The target was Selenoprotein F from Rhabditida, possibly a single domain of it.

Target sequence: MDCRCSANKVEAEHKKYPLAHIEICECNLARFPQVQAFVKSDMVNQWGSHVKVRHVRGTLPTIKLKDVYGETQQTMNIEKWDTDTITEFLNAWIDY

Starting binder: PSEEERLIRRFFEVFEDLEEETYEEILRIIERLRRVIRDEDLRRDIEEIREDLRRTIRENIDLAYYEALVLYRALERELERR

Every structure and binding effect described here was computed, and none was measured.

## Candidate 1: positions 61 and 73

Mutating the starting binder's isoleucine 61 to leucine and arginine 73 to alanine gave a large predicted loss, with no reliable binding mode. Both sat in its fourth helix. Ile61 had made no steady target contact, whereas Arg73 had formed salt bridges with the target's Asp82 and Glu88, packed against Asp84 and hydrogen-bonded to Thr85. Stripping the positive charge from this acidic patch was the likelier cause. The starting design remained the running best.

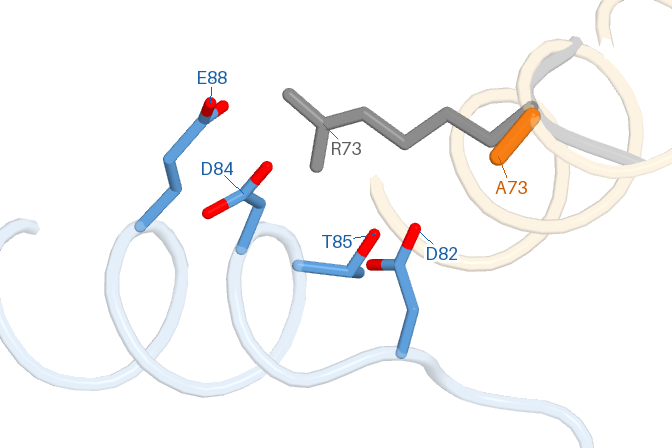
Arginine 73 to alanine, overlaid on the earlier pose, with the old side chain gray, the new one orange and target Asp82, Asp84, Thr85 and Glu88 blue. These views use one predicted model apiece and draw its polar contacts as dashes; the description keeps to bonds found in a majority of the models.

## Candidate 2: positions 62 and 68

With aspartate 62 changed to histidine and alanine 68 to valine, both in the fourth helix, the binder was more likely to bind, by the model. Asp62 had rested against the target's Trp93; histidine kept that contact and also reached the target's His14. A ring plausibly suited these aromatic neighbours better than a carboxylate. Position 68 made no steady contact either way. This pair became the running best.

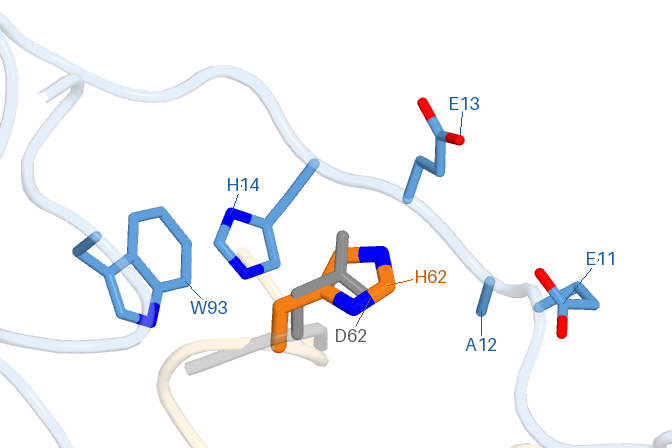
Aspartate 62 to histidine, with target Glu13, His14 and Trp93.

## Candidate 3: positions 66 and 73

Tyrosine 66 to phenylalanine with arginine 73 to methionine made the modelled interaction much weaker, and the binder shifted. Tyr66, in the fourth helix, had lain against the target's Trp81, Phe89 and Trp93; phenylalanine exchanged the Trp93 contact for Glu88. Uncharged Met73 merely leaned on the target's Asp82, without arginine's salt bridges or hydrogen bond. Either change could have hurt, and neither was kept.

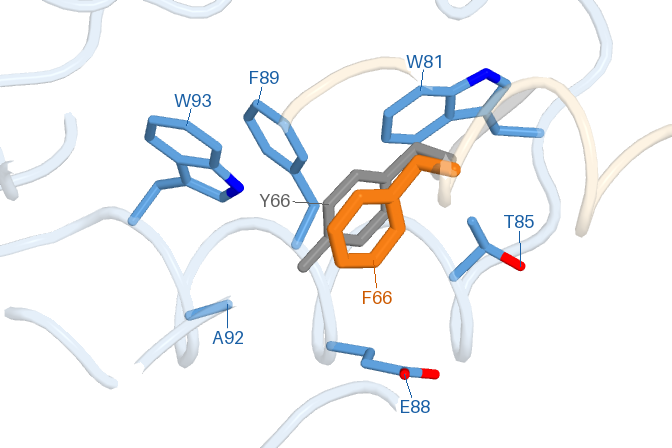
Tyrosine 66 to phenylalanine, with target Trp81, Glu88, Phe89 and Trp93.

## Candidate 4: positions 62 and 70

Returning histidine 62 to aspartate while mutating valine 70 to arginine was predicted to destabilize the complex severely, and the binder could not be placed with confidence. Val70, in the fourth helix, had nestled against the target's Lys80 and Trp81. Since the starting design had accommodated Asp62, suspicion fell on arginine, a long positive side chain introduced beside a lysine. Both mutations were dropped.

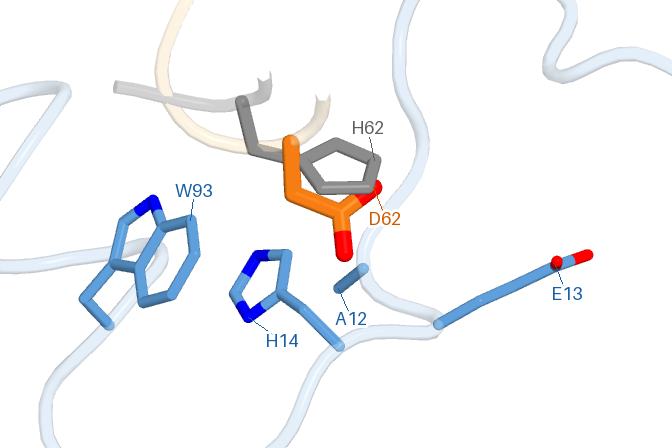
Histidine 62 to aspartate, with target His14 and Trp93.

## Candidate 5: positions 22 and 23

Threonine 22 to aspartate and tyrosine 23 to phenylalanine left predicted binding about the same. Neither of these second-helix positions had held a steady target contact. Phe23 now met the target's Val10, a reasonable hydrophobic pairing that brought no evident benefit. The running best stood.

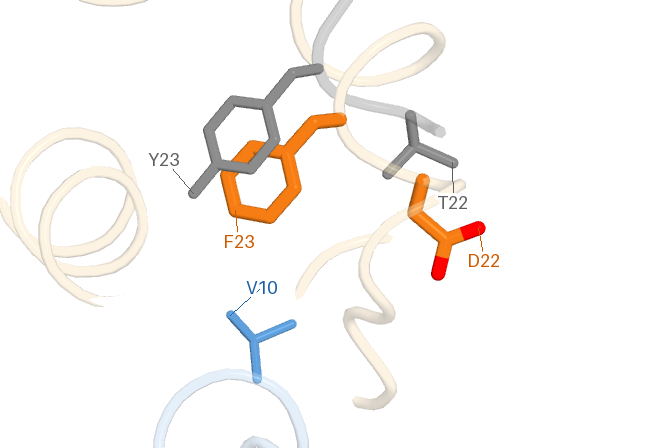
Threonine 22 to aspartate and tyrosine 23 to phenylalanine, with target Val10.

## Candidate 6: positions 67 and 69

Glutamate 67 to tyrosine and leucine 69 to phenylalanine, in the fourth helix, produced no clear predicted change. Both original residues had only grazed the target. Tyr67 now packed against the target's Met76 and Trp81 and hydrogen-bonded to its Asn77 backbone, while Phe69 settled on its Thr85. The binder's Tyr66 also gained a hydrogen bond to target Trp93.

Possibly offsetting this, the binder's Arg73 exchanged target Glu88 and Thr85 for a salt bridge to Asp84, and the binder's Glu48 approached the like-charged target Glu79. The pair was not retained.

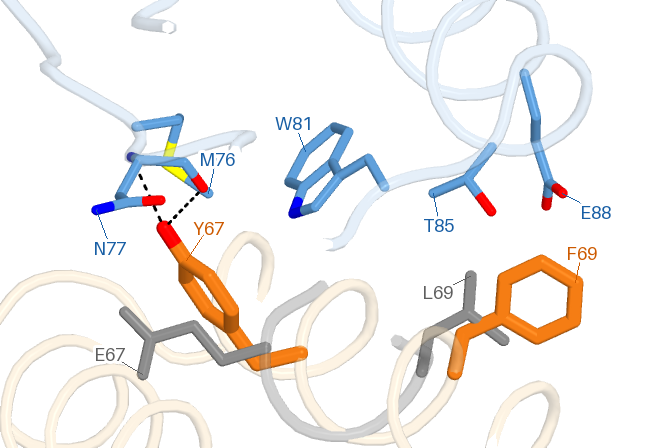
Glutamate 67 to tyrosine and leucine 69 to phenylalanine, with target Met76, Asn77, Trp81 and Thr85.

## Candidate 7: positions 63 and 66

Mutating both leucine 63 and tyrosine 66 to valine left the binder far less likely to bind, by the model, with no trustworthy pose. Leu63 had reached from the fourth helix to the target's Gln74, Met76, Phe89 and Trp93, adjoining the aromatic surface under Tyr66. Valines were probably too short to cover this largely hydrophobic area. The candidate was discarded.

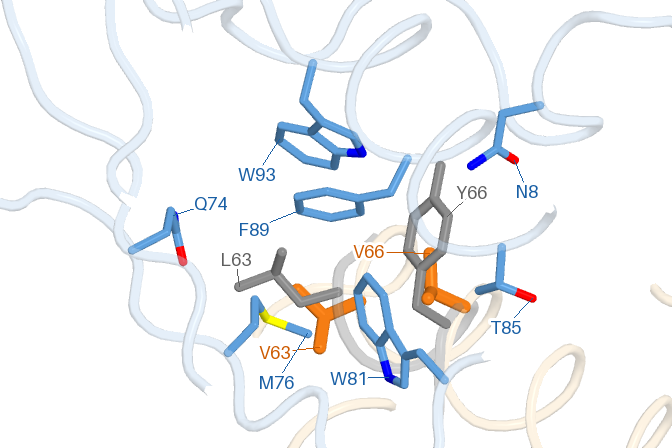
Leucine 63 and tyrosine 66 to valine, with target Met76, Trp81, Phe89 and Trp93.

## Candidate 8: positions 45 and 73

Aspartate 45 to glutamate with arginine 73 to glycine brought a large predicted loss, and no dependable complex emerged. Asp45, in the third helix, had formed a salt bridge with the target's Lys80. Glutamate at least preserved that charge, whereas glycine removed the partner for the target's acidic patch and could have loosened the helix. Neither mutation went forward.

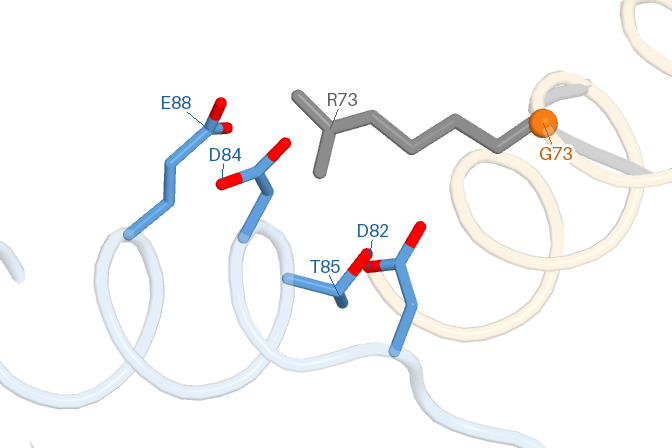
Arginine 73 to glycine, overlaid on the earlier pose, with target Asp82, Asp84, Thr85 and Glu88.

## Candidate 9: positions 62 and 66

The modelled interaction became much weaker with histidine 62 mutated to glycine and tyrosine 66 to methionine, and the binder's placement was uncertain. Both rings had pressed against the target's Trp93. Glycine offered no side chain, and flexible methionine was presumably a poor substitute for a flat aromatic face. The running best was unchanged.

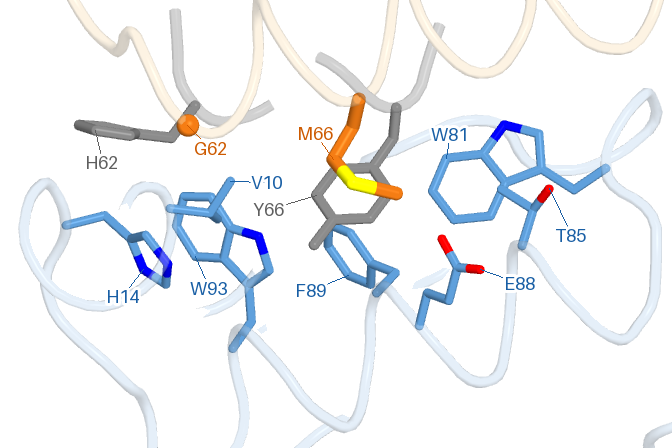
Histidine 62 to glycine and tyrosine 66 to methionine, with target His14, Trp81, Phe89 and Trp93.

## Candidate 10: positions 45 and 66

Aspartate 45 to glutamate and tyrosine 66 to phenylalanine were together predicted to destabilize the complex greatly. Glu45 still touched the target's Lys80 but formed no salt bridge, and the binder's Glu48 lost its bridge to that lysine too. Phe66 again traded target Trp93 for Glu88. The aspartate's length and the tyrosine's hydroxyl may both have mattered, and both stayed.

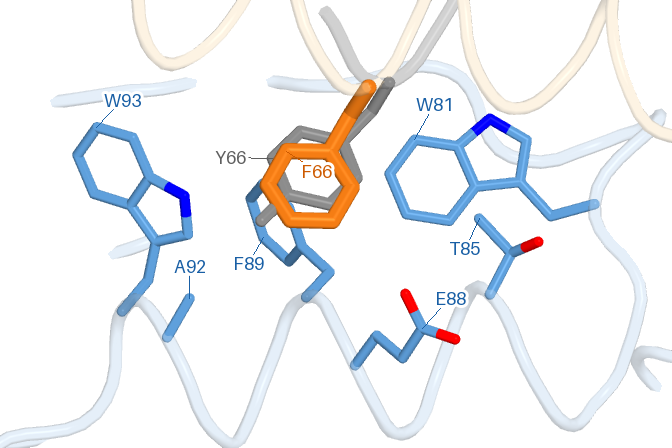
Tyrosine 66 to phenylalanine, with target Trp81, Glu88, Phe89 and Trp93.

## Candidate 11: position 68

Reverting valine 68 to alanine gave a predicted gain. Neither residue contacted the target steadily, but the binder's Thr56 and Glu67 now packed against target Met76. Alanine favors helices more than valine does and may have let the fourth helix seat better. This became the running best. It differed from the start only by His62, which therefore earned the credit for candidate 2.

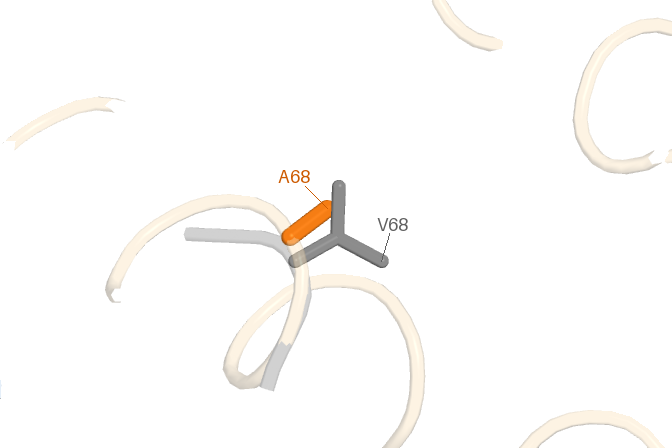
Valine 68 to alanine, with no target residue near enough to draw.

## Candidate 12: positions 56 and 69

With threonine 56 mutated to glutamate and leucine 69 to histidine, binding was much less likely, by the model, and no convincing pose was found. Thr56, in the third helix, had contacted the target's Met76, a poor neighbour for a carboxylate. Leu69 had only brushed the target's Thr85 and Glu88, so its contacts explained little. Both mutations were set aside.

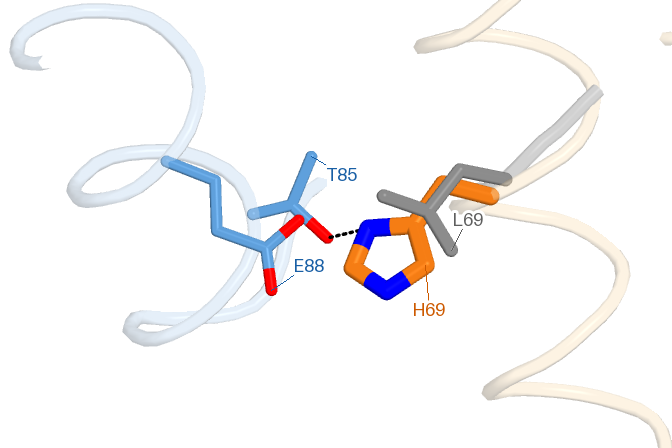
Leucine 69 to histidine, with target Thr85 and Glu88.

## Candidate 13: positions 19 and 55

Glutamate 19 to aspartate with arginine 55 to isoleucine strengthened the modelled interaction. Asp19, in a loop, newly grazed the target's Lys9 and Val10, while position 55, in the third helix, gave up a faint contact with target Thr75. The binder's Tyr23 and Ile61 closed on Val10, but its Asp45 lost the Lys80 salt bridge, Thr56 left Met76 and Tyr66 left Glu88. These mixed changes offered no clear explanation. The candidate became the running best.

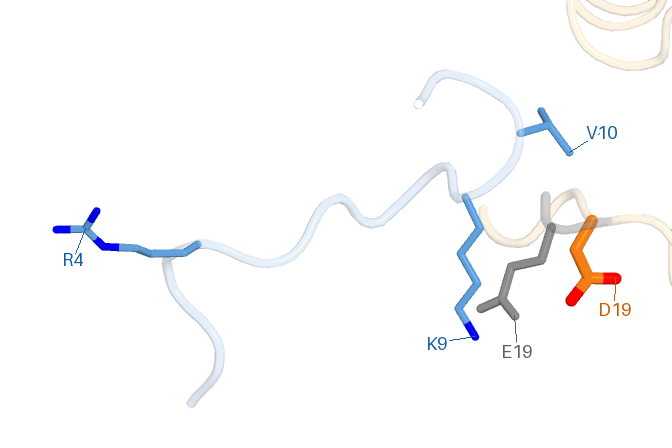
Glutamate 19 to aspartate, with target Arg4, Lys9 and Val10.

## Candidate 14: positions 48 and 74

Glutamate 48 to aspartate and alanine 74 to isoleucine were predicted to stabilize the complex. Asp48, in the third helix, kept the salt bridge to target Lys80, and the binder's Asp45 regained its own. The shorter side chain may have let both acids share the lysine, although an indirect effect of Ile74, which made no steady contact, remained possible. The binder's Ile61 and His62 lost contact with target Val10. Both mutations joined the running best.

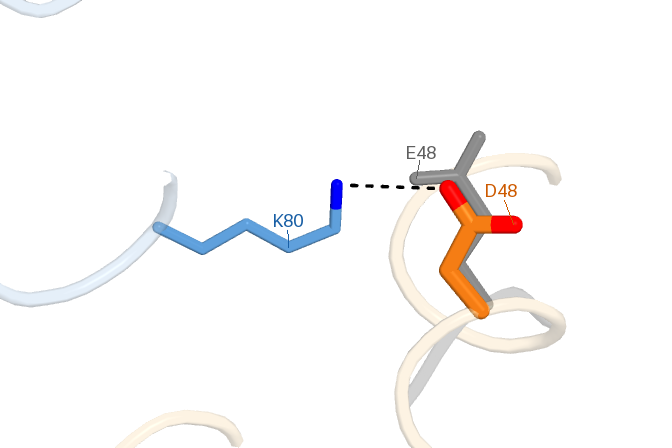
Glutamate 48 to aspartate, with target Lys80.

## Candidate 15: positions 70 and 73

A large predicted loss followed valine 70 to isoleucine and arginine 73 to tryptophan, with no well-defined binding mode. Isoleucine added only modest bulk beside the target's Lys80 and Trp81. Tryptophan, however, could not replace arginine's salt bridges to target Asp82 and Glu88, again suggesting a need for charge there. Neither was adopted.

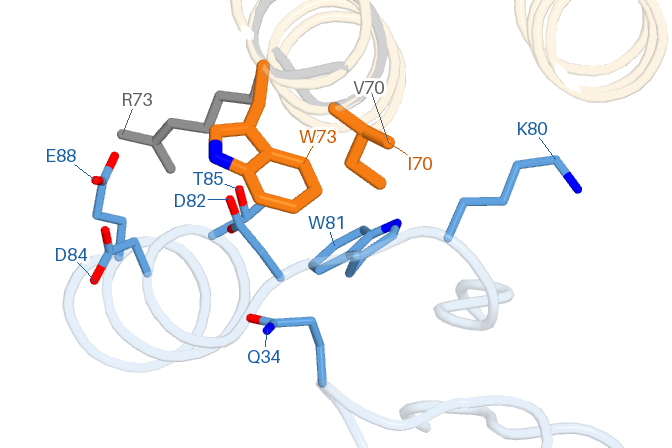
Valine 70 to isoleucine and arginine 73 to tryptophan, overlaid on the earlier pose, with target Lys80, Trp81, Asp82 and Glu88.

## Candidate 16: positions 18 and 60

Two loop mutations, leucine 18 to isoleucine and asparagine 60 to arginine, greatly weakened the modelled interaction. Position 18 lost a marginal contact with target Asn8. Asn60 had skimmed the target's Gln74 and Trp93, whereas Arg60 hydrogen-bonded to Gln74 and the Thr75 backbone. These seemingly favorable bonds left the result unexplained. The running best held.

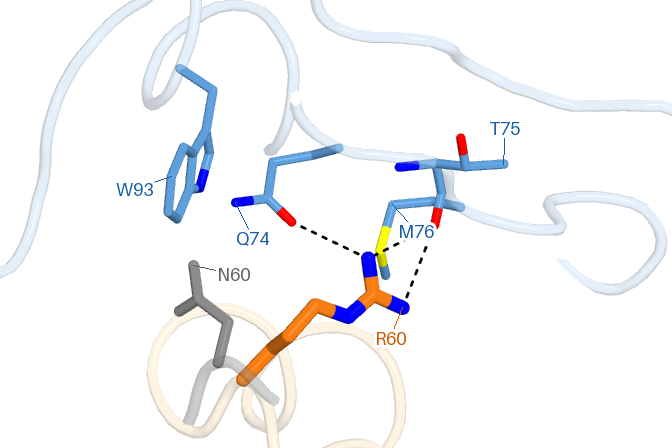
Asparagine 60 to arginine, with target Gln74, Thr75, Met76 and Trp93.

## Candidate 17: positions 19 and 70

Aspartate 19 to glutamate with valine 70 to arginine made the binder far less likely to bind, by the model, and its position was unresolved. Asp19 had only brushed target Ala7, and Glu19 had been tolerated earlier. As in candidate 4, crowding or repulsion between Arg70 and the target's Lys80 was the more plausible cause. The pair was dropped.

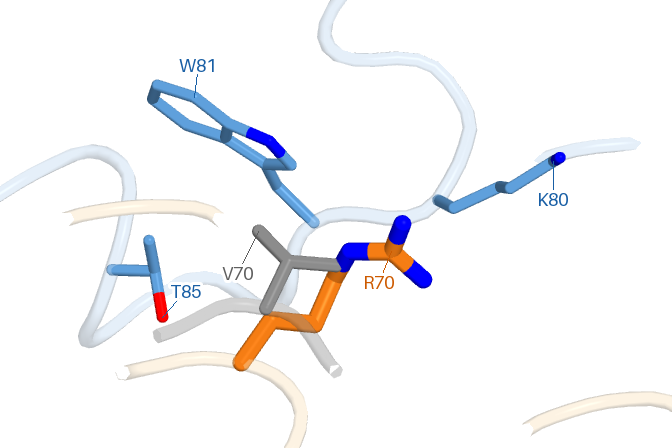
Valine 70 to arginine, with target Lys80, Trp81 and Thr85.

## Candidate 18: position 23

Tyrosine 23 to asparagine was about neutral for predicted binding. Neither side chain held a steady target contact, which fitted a peripheral role for this position. The running best kept its tyrosine.

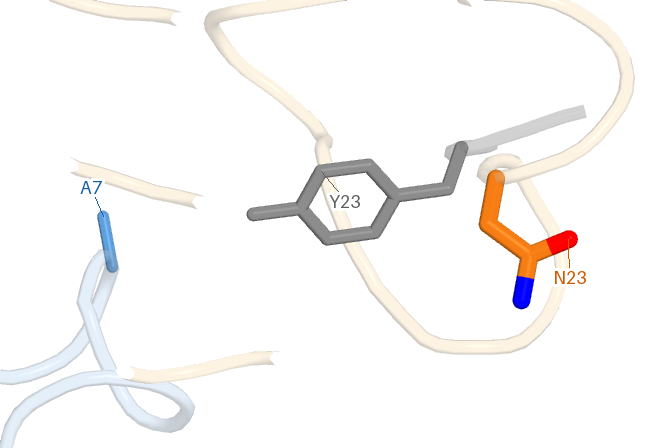
Tyrosine 23 to asparagine, with target Ala7.

## Candidate 19: positions 18 and 19

Leucine 18 to isoleucine and aspartate 19 to glutamate left the modelled interaction essentially unchanged and were not kept. Only light contacts with the target's Asn8 and Ala7 disappeared. That tolerance pointed to Arg60 and Arg70 as the likely liabilities in candidates 16 and 17.

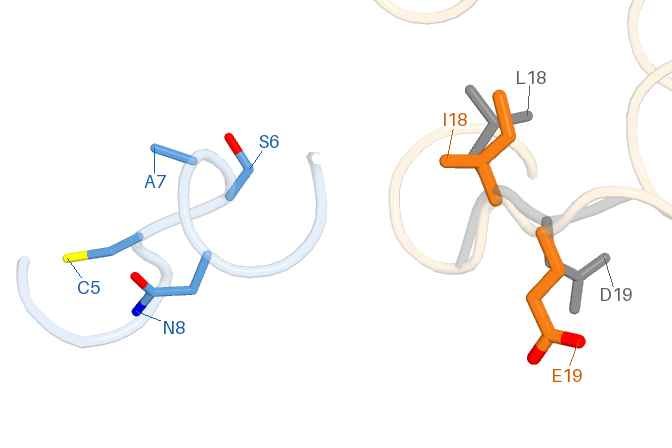
Leucine 18 to isoleucine and aspartate 19 to glutamate, with target Ala7 and Asn8.

## The overall best and what the predictions favored

Candidate 14 was the overall best, carrying Asp19, Asp48, Ile55, His62 and Ile74. Its interface was confidently modelled, and it represented a large predicted gain over the start.

Final binder: PSEEERLIRRFFEVFEDLDEETYEEILRIIERLRRVIRDEDLRRDIEDIREDLRITIRENIHLAYYEALVLYRILERELERR

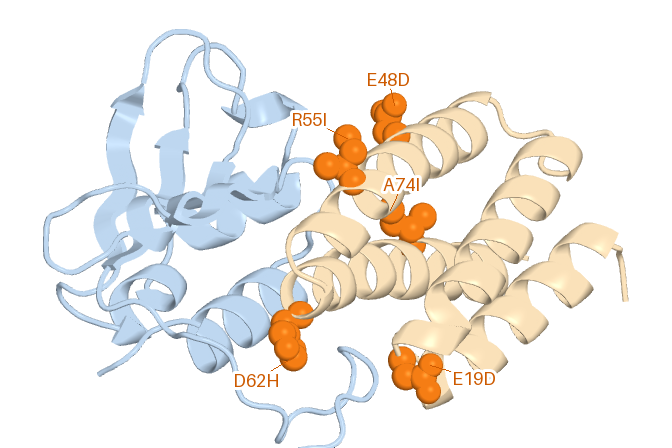
The final complex, with the target pale blue, the binder pale orange and side chains that differ from the start as orange spheres.

The predictions favored a fourth helix that covered the target's hydrophobic patch of Met76, Trp81, Phe89 and Trp93. That meant histidine at binder position 62, between target His14 and Trp93, leucine at 63, tyrosine at 66 and a compact nonpolar valine at 70, with alanine preferred to valine at 68.

Around this core they favored complementary charges. The binder's Arg73 engaged target Asp82, Thr85 and Glu88, and its Arg77 also paired with Asp82. Aspartates at binder positions 45 and 48 met target Lys80, with the binder's Ile49 packed alongside.

The predictions argued against removing the charge at 73, shrinking 63 or 66, dropping the Tyr66 hydroxyl, lengthening Asp45, or placing arginine at 60 or 70, though all these lessons were inferred from paired mutations. Extra contacts from positions 23, 67 and 69 brought no predicted advantage.